The target is a putative toxin-antitoxin system toxin component of the PIN family.

Target sequence: MRTPGIRVVIDTNVWISGLTSLAGAPAQITRKVIRHCQPVFSEATFDELKDRLWRPKFDRYISMDQRHALLADLDAVAHWVKVKPEIAAEALCRDVDDDKFLHAALAAQPAWLVTGDKDLLVLAQDMAPANVTIVSPADALASSLLRASAPFAHR

Starting minibinder: QSKFELESEPGRRKRQELLDLMEEIQNTLPRALAPLDPKEARRIIRFLTESDAEQEEREREERRQ

This is the structural model for those sequences.
């Protein structure tokens, strides 16, 4: 019997790095989360990913059909959360543009937030009482989540 | 709400479709970069992965040269 998948908010930069870099933790953790977890989106975090993927700089590397298919598939498998106004109003991170990831994780709690951003990572202790676990891509890969669900080598 | 729960057969199929698409994308970029010298390849990866703010700061620094 398999346990229900952990809810995981993935920082936009981790999604983008995972798609555009073969090696390293972002590619491995995004694939593991899709395979074994529940990737979490709010409207705000999904819109940011869409905005980043629609930049012309990707035109030579990712076709429009692939971008549309990627977002459609992510939409279909994601655990969607609505961020209540009182949560959305909270200024939590030094960079206000990063608050949306914390808001999504709080709305989805218990949840993980996977990010390489030091402004988010420094909040790990503050968010633990709310059952939000903030980790880097490398630390997420080293966790028991990944020990039980090792991705590519497991095929 | 998701129609494709992790443990359902449609959910597993949709996730595999997504994983296959991601792998296709993840293999395409390195192949495009392979004939380039490593410095140029790293520059392109940085360009693709950096935020708008990071790109603006880097370009500002380059203009001051």
């Amino acid at each position: 019997m398999r346990t229900p998948g952990i809810r995981v908010v993935i920082d936009t930069n981790v999604w983008i790095s995972g798609l555009t870099s073969l090696a390293g933790a972002p590619a491995q953790i995004t694939r593991k989360v899709i395979r074994h977890c529940q990737p979490v989106f709010s409207e705000a975090t999904f819109d940011e990913l869409k905005d980043r993927l629609w930049r012309p700089k990707f035109d030579r590397y990712i076709s429009m059909d692939q971008r549309h298919a990627l977002l459609a598939d992510l939409d279909a498998v994601a655990h969607w959360v609505k961020v209540k106004p009182e949560i959305a109003a909270e200024a939590l991170c030094r960079d206000v543009d990063d608050d949306k990831f914390l808001h999504a994780a709080l709305a989805a709690q218990p949840a993980w937030l996977v990010t390489g951003d030091k402004d988010l990572l420094v909040l790990a202790q503050d968010m633990a009482p709310a059952n939000v676990t903030i980790v880097s891509p490398a630390d997420a890969l080293a966790s028991s989540l990944l020990r039980a669900s090792a991705p590519f080598a497991h095929r | 709400q998701s129609k494709f729960e992790l443990e359902s057969e449609p959910g597993r199929r949709k996730r595999q479709e997504l994983l296959d698409l991601m792998e296709e994308i993840q293999n395409t970029l390195p192949r495009a970069l392979a004939p380039l010298d490593p410095k140029e390849a790293r520059r392109i990866i940085r360009f693709l992965t950096e935020s708008d703010a990071e790109q603006e700061e880097r370009e500002r620094e380059e203009r001051r040269q």

All structures and changes in binding described here come from computational prediction, and none has been measured experimentally.

The first variant is L18Y/F47V/L48F, and computed binding goes down relative to the starting design, our initial reference. In the binder's first helix, Y18 keeps leucine's contacts with target I34, D73 and L74 and adds W15 and L70. In the second helix, positions 47 and 48 both let go of target K57. The larger rings may shift the fit, but no single substitution can be blamed.

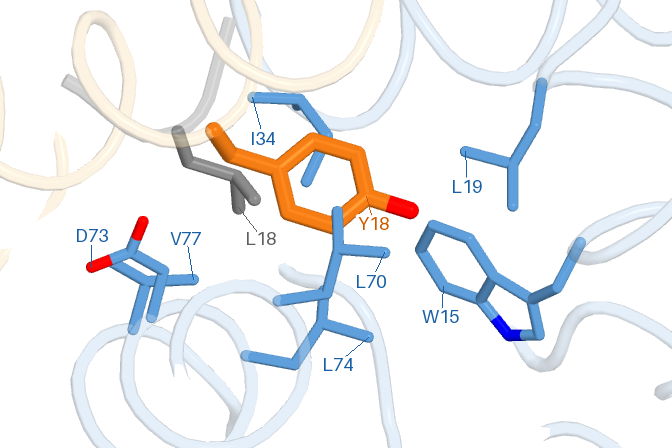
L18Y, with the old side chain in gray, the new one in orange, and target residues including W15, I34, L70 and D73 in blue. The close-ups each come from a single predicted structure, whose polar contacts are dashed; the discussion ignores those that don't recur across predictions.

E23D leaves predicted binding about where it was. The shorter acid still forms a salt bridge with target R31, so either length seems adequate. The reference keeps E23.

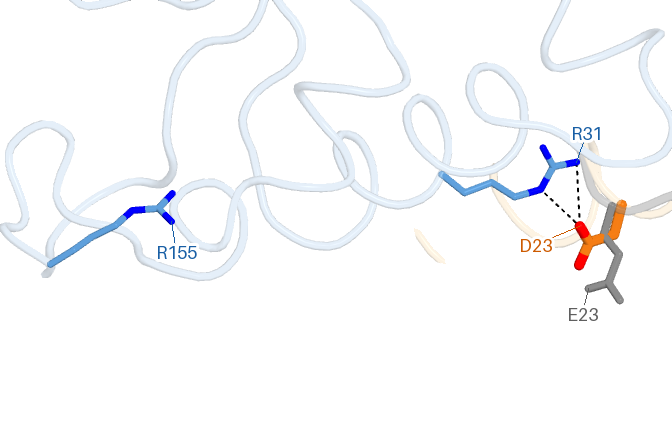
E23D beside target R31.

N27G is also computed to be neutral and is not kept. The asparagine only grazes target L22, so little is presumably lost when glycine makes no lasting contact.

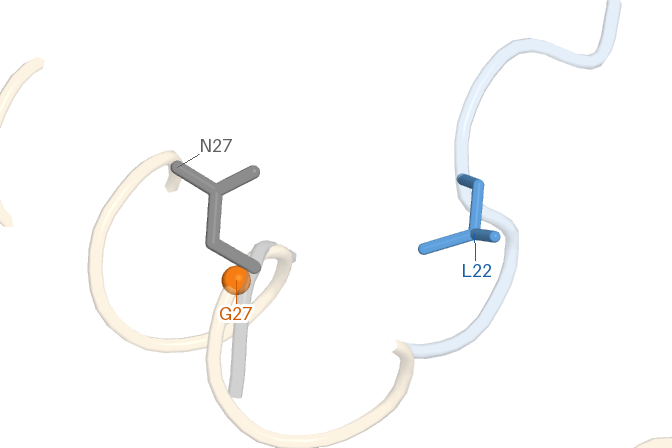
N27G near target L22.

R15M/A32S/Q55D is predicted to destabilize the complex and is dropped. Binder R15 hydrogen-bonds to the backbone of target I34 and V77, which methionine cannot do, although it lies against I34 and R35. Position 32 still meets target Y61, and position 55 remains at the fringe of K57. The lost hydrogen bonds are therefore the likeliest cause, though R15M is not tested alone.

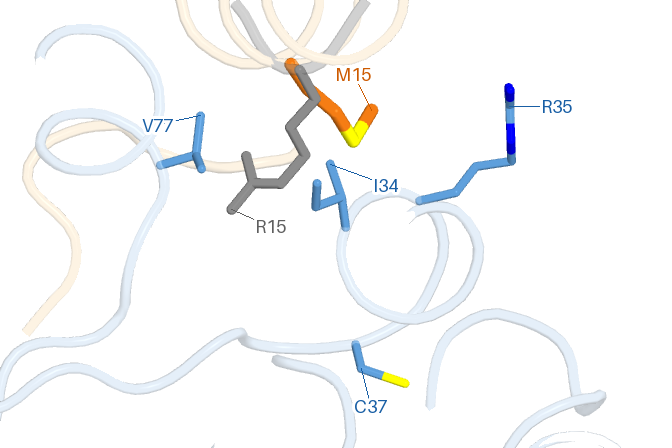
R15M with target I34, R35, C37 and V77.

With E50L, computed binding holds steady, and the reference stands. This binder loop residue bonds to target K57 through its own backbone, which leucine offers just as glutamate does.

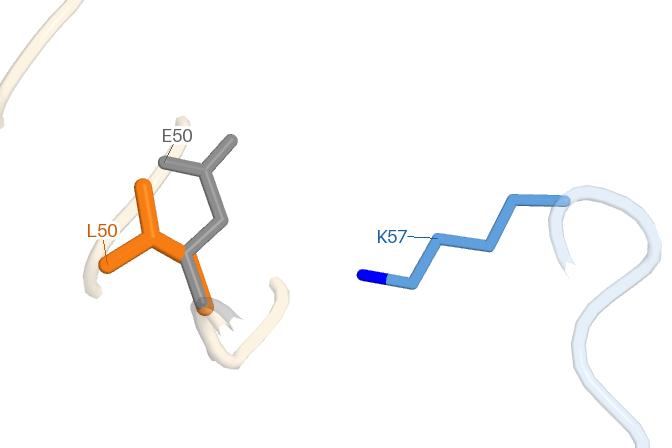
E50L next to target K57.

E7D makes no appreciable difference to the prediction and is set aside. Either acid in this binder loop rests against target R2.

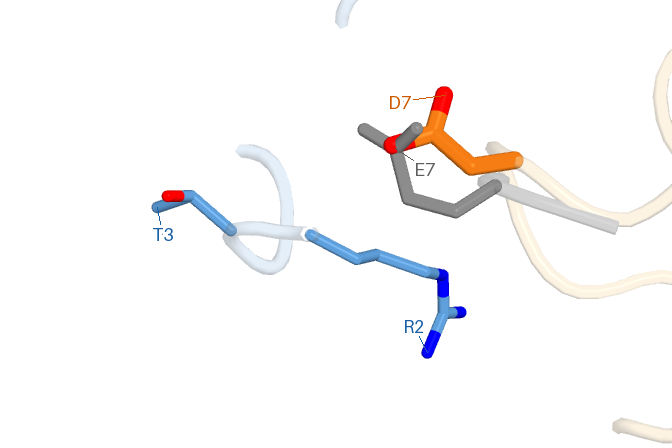
E7D with target R2 and T3.

Q26A/L29I/T49V is computed to be favorable and becomes the reference. Binder Q26 gives up hydrogen bonds to target R31 and the G18 backbone, and the small alanine settles against S21 and L22. I29 retains leucine's partners, target T20 and Y61. At the end of the second helix, V49 preserves the backbone bond to target R52 and adds packing against I16 and S17, plausibly because a methyl group suits that surface better than threonine's hydroxyl. Binder E54 also picks up a hydrogen bond to target N13. Closer packing may outweigh the lost polar contacts, but the credit belongs to the set.

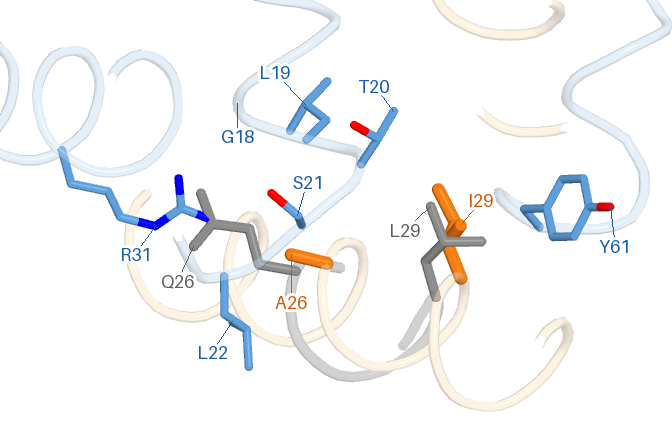
Q26A and L29I with target G18 through L22, R31 and Y61.

On this new background, N27G again has little effect on computed binding. The asparagine now leans on target L22, and glycine gives up most of that contact while binder A26 gains one with target L19. N27 looks dispensable, but it stays.

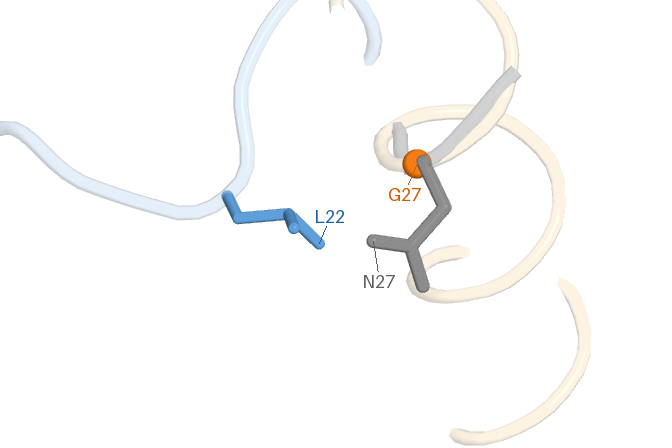
N27G alongside target L22.

S2A is predicted to be neutral and is not adopted. Near the binder's N terminus, serine's hydrogen bond to the target A76 backbone gives way to glancing contacts with A76 through H79, suggesting that the bond contributes little.

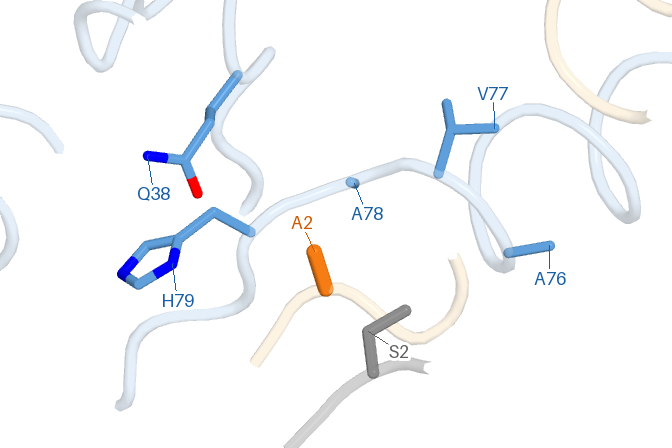
S2A near target A76, V77, A78 and H79.

E7W/I25V/D52Q lowers computed binding, so the reference is unchanged. W7 touches target R2, as glutamate does. The smaller V25 keeps target I62 and reaches Q66 but loses target L19. In the third helix, Q52 replaces a salt bridge to target R55 with a hydrogen bond and packing. Poorer hydrophobic filling and the missing charge pair are both reasonable explanations, and this variant cannot separate them.

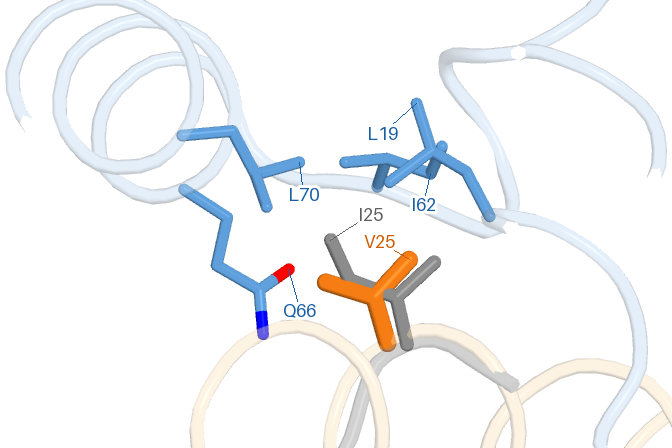
I25V among target L19, I62, Q66 and L70.

P30E is predicted to stabilize the complex and joins the reference. Proline only brushes target T20, whereas glutamate lies along S21 and L22 and hydrogen-bonds to the L22 backbone. Since this is a lone substitution, the gain can be assigned to it. It probably reflects a better grip on that target loop, and perhaps also the backbone amide hydrogen restored to the binder's first helix.

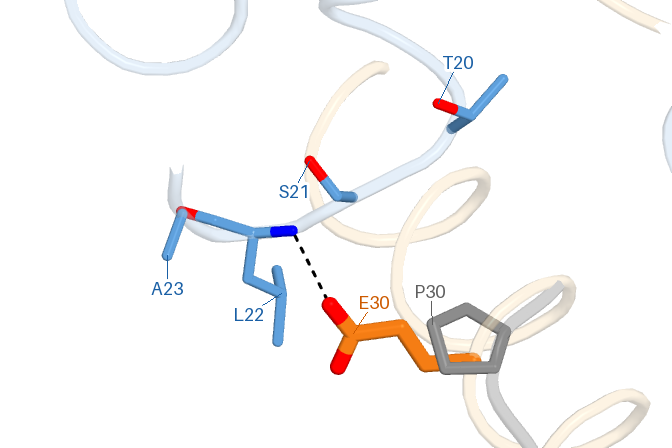
P30E beside target T20, S21, L22 and A23.

For L21F/L48Y/E50R, computed binding falls sharply, and the variant is discarded. Binder L48 sits among target T20, K57, F58 and Y61; tyrosine adds a hydrogen bond to Y61 but loses T20. Binder F21 holds target A69 and L70 but loses Q66. R50 keeps the backbone bond to target K57 while bringing positive charge to an already basic region. Awkward aromatic packing or repulsion could contribute, though the modest contact changes do not fully explain so large a drop.

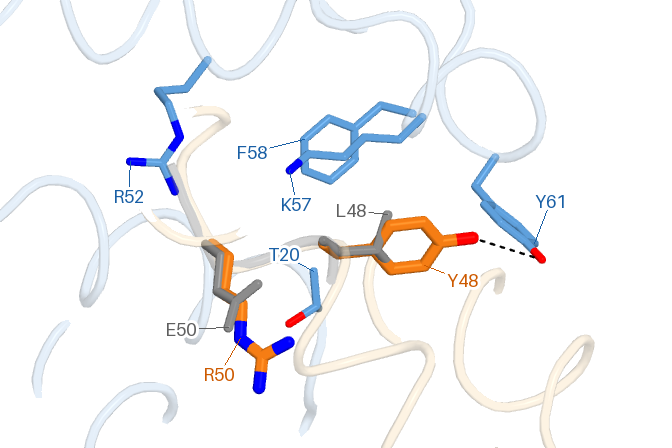
L48Y and E50R with target T20, R52, K57, F58 and Y61.

K14R/L48H/E50V is computed to be strongly unfavorable and is likewise left behind. R14 maintains the salt bridge to target D73 but loses V77, and binder F4 and L6 come away from target A76 and H36. H48 gains a hydrogen bond to the target K57 backbone but, like tyrosine, loses T20. V50 bonds to K57 as before. Every variant replacing L48 with a ring fares worse in the predictions, which suggests a site shaped for leucine, although each carries other substitutions too.

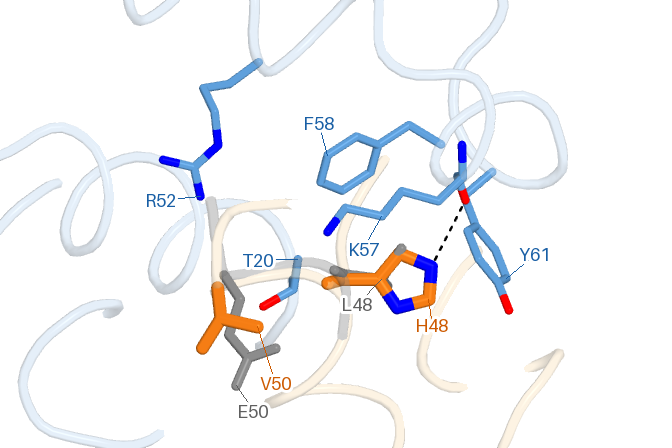
L48H and E50V with target T20, R52, K57, F58 and Y61.

S2A/Q16E/N27G leaves computed binding essentially level and is not carried forward. Binder S2 and Q16 have no persistent partners in the reference, and their replacements only skim the target, A2 at A76 and A78 and E16 at R35. G27 again loosens the contact with target L22. All three positions appear peripheral.

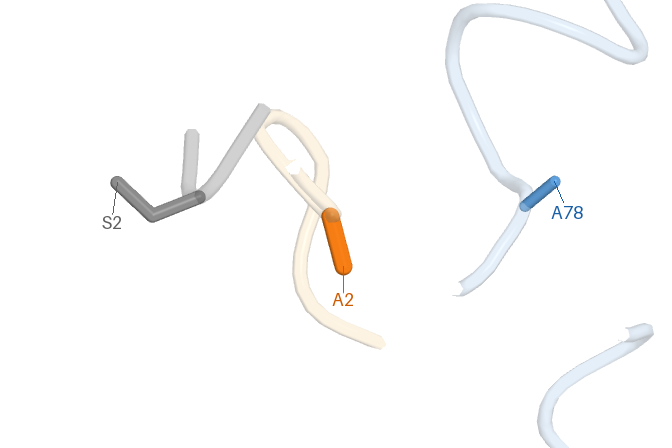
S2A near target A78, with the old binder superimposed on the new pose.

F4Y/L19I/I29L neither raises nor lowers predicted binding appreciably, and the reference stays. Each conservative replacement keeps its target partners: A76 for Y4, then R31, I34 and R35 for I19, and T20 and Y61 for L29. That leucine can return at position 29 hints that the earlier gain owes more to Q26A or T49V.

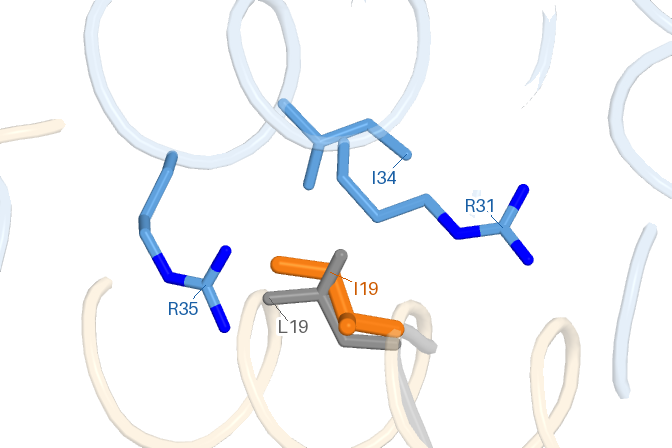
Binder L19I against target R31, I34 and R35.

E54Q is computed to be neutral, and E54 is retained. The amide hydrogen-bonds to target N13 just as the acid does, so this contact seems not to need a charge.

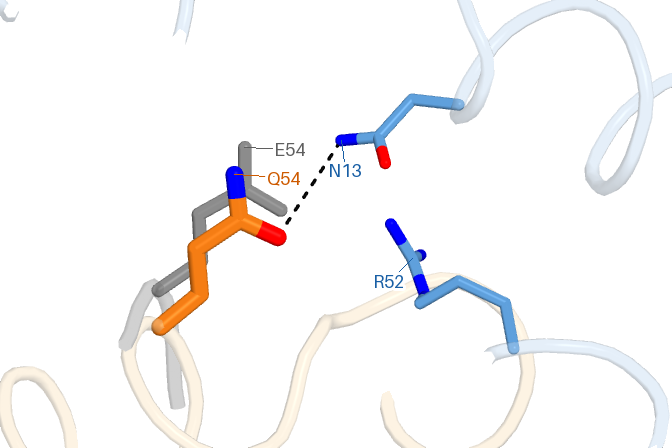
E54Q with target N13 and R52.

The best design overall is Q26A/L29I/P30E/T49V, with a confidently modelled interface and far better predicted binding than the starting design.

Final sequence: QSKFELESEPGRRKRQELLDLMEEIANTIERALAPLDPKEARRIIRFLVESDAEQEEREREERRQ

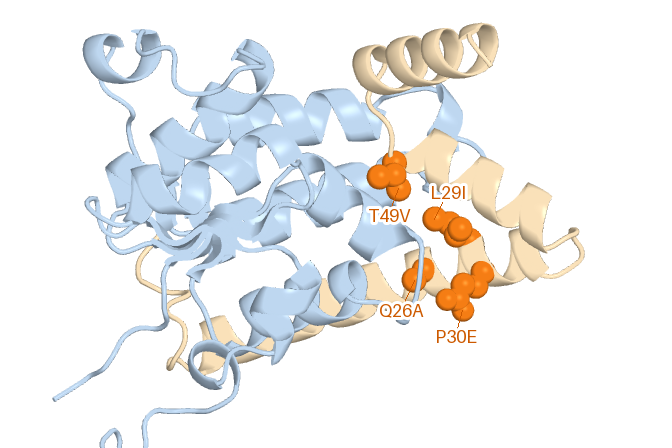
The final complex, with the target in pale blue, the binder in pale orange and the Q26A/L29I/P30E/T49V side chains as orange spheres.

For this target, the predictions favor a first helix with a nonpolar face, in which binder L18, L19, L21, M22 and I25 cover target L19, I34, I62, L70 and L74. Binder K14 and R15 border that face, pairing with target D73 and bonding to the I34 backbone respectively. Against target S21 and L22, the best-supported choice is glutamate at binder position 30, with a small alanine nearby at 26. Either leucine or isoleucine serves at 29, against target T20 and Y61.

Further along the binder, the models prefer leucine at 48 between target T20, K57, F58 and Y61, valine at 49 against I16 and S17, an acid at 52 opposite R55, and a hydrogen-bonding side chain at 54 for N13. Binder positions 2, 7, 23 and 27 tolerate the single substitutions tried, as does 50, which interacts through its backbone. The changes to avoid, all inferred from combined substitutions, are rings at 48, bulky aromatics at 18 or 21, a shorter side chain at 25, a positive charge at 50, and loss of the R15 hydrogen bonding or the D52 salt bridge.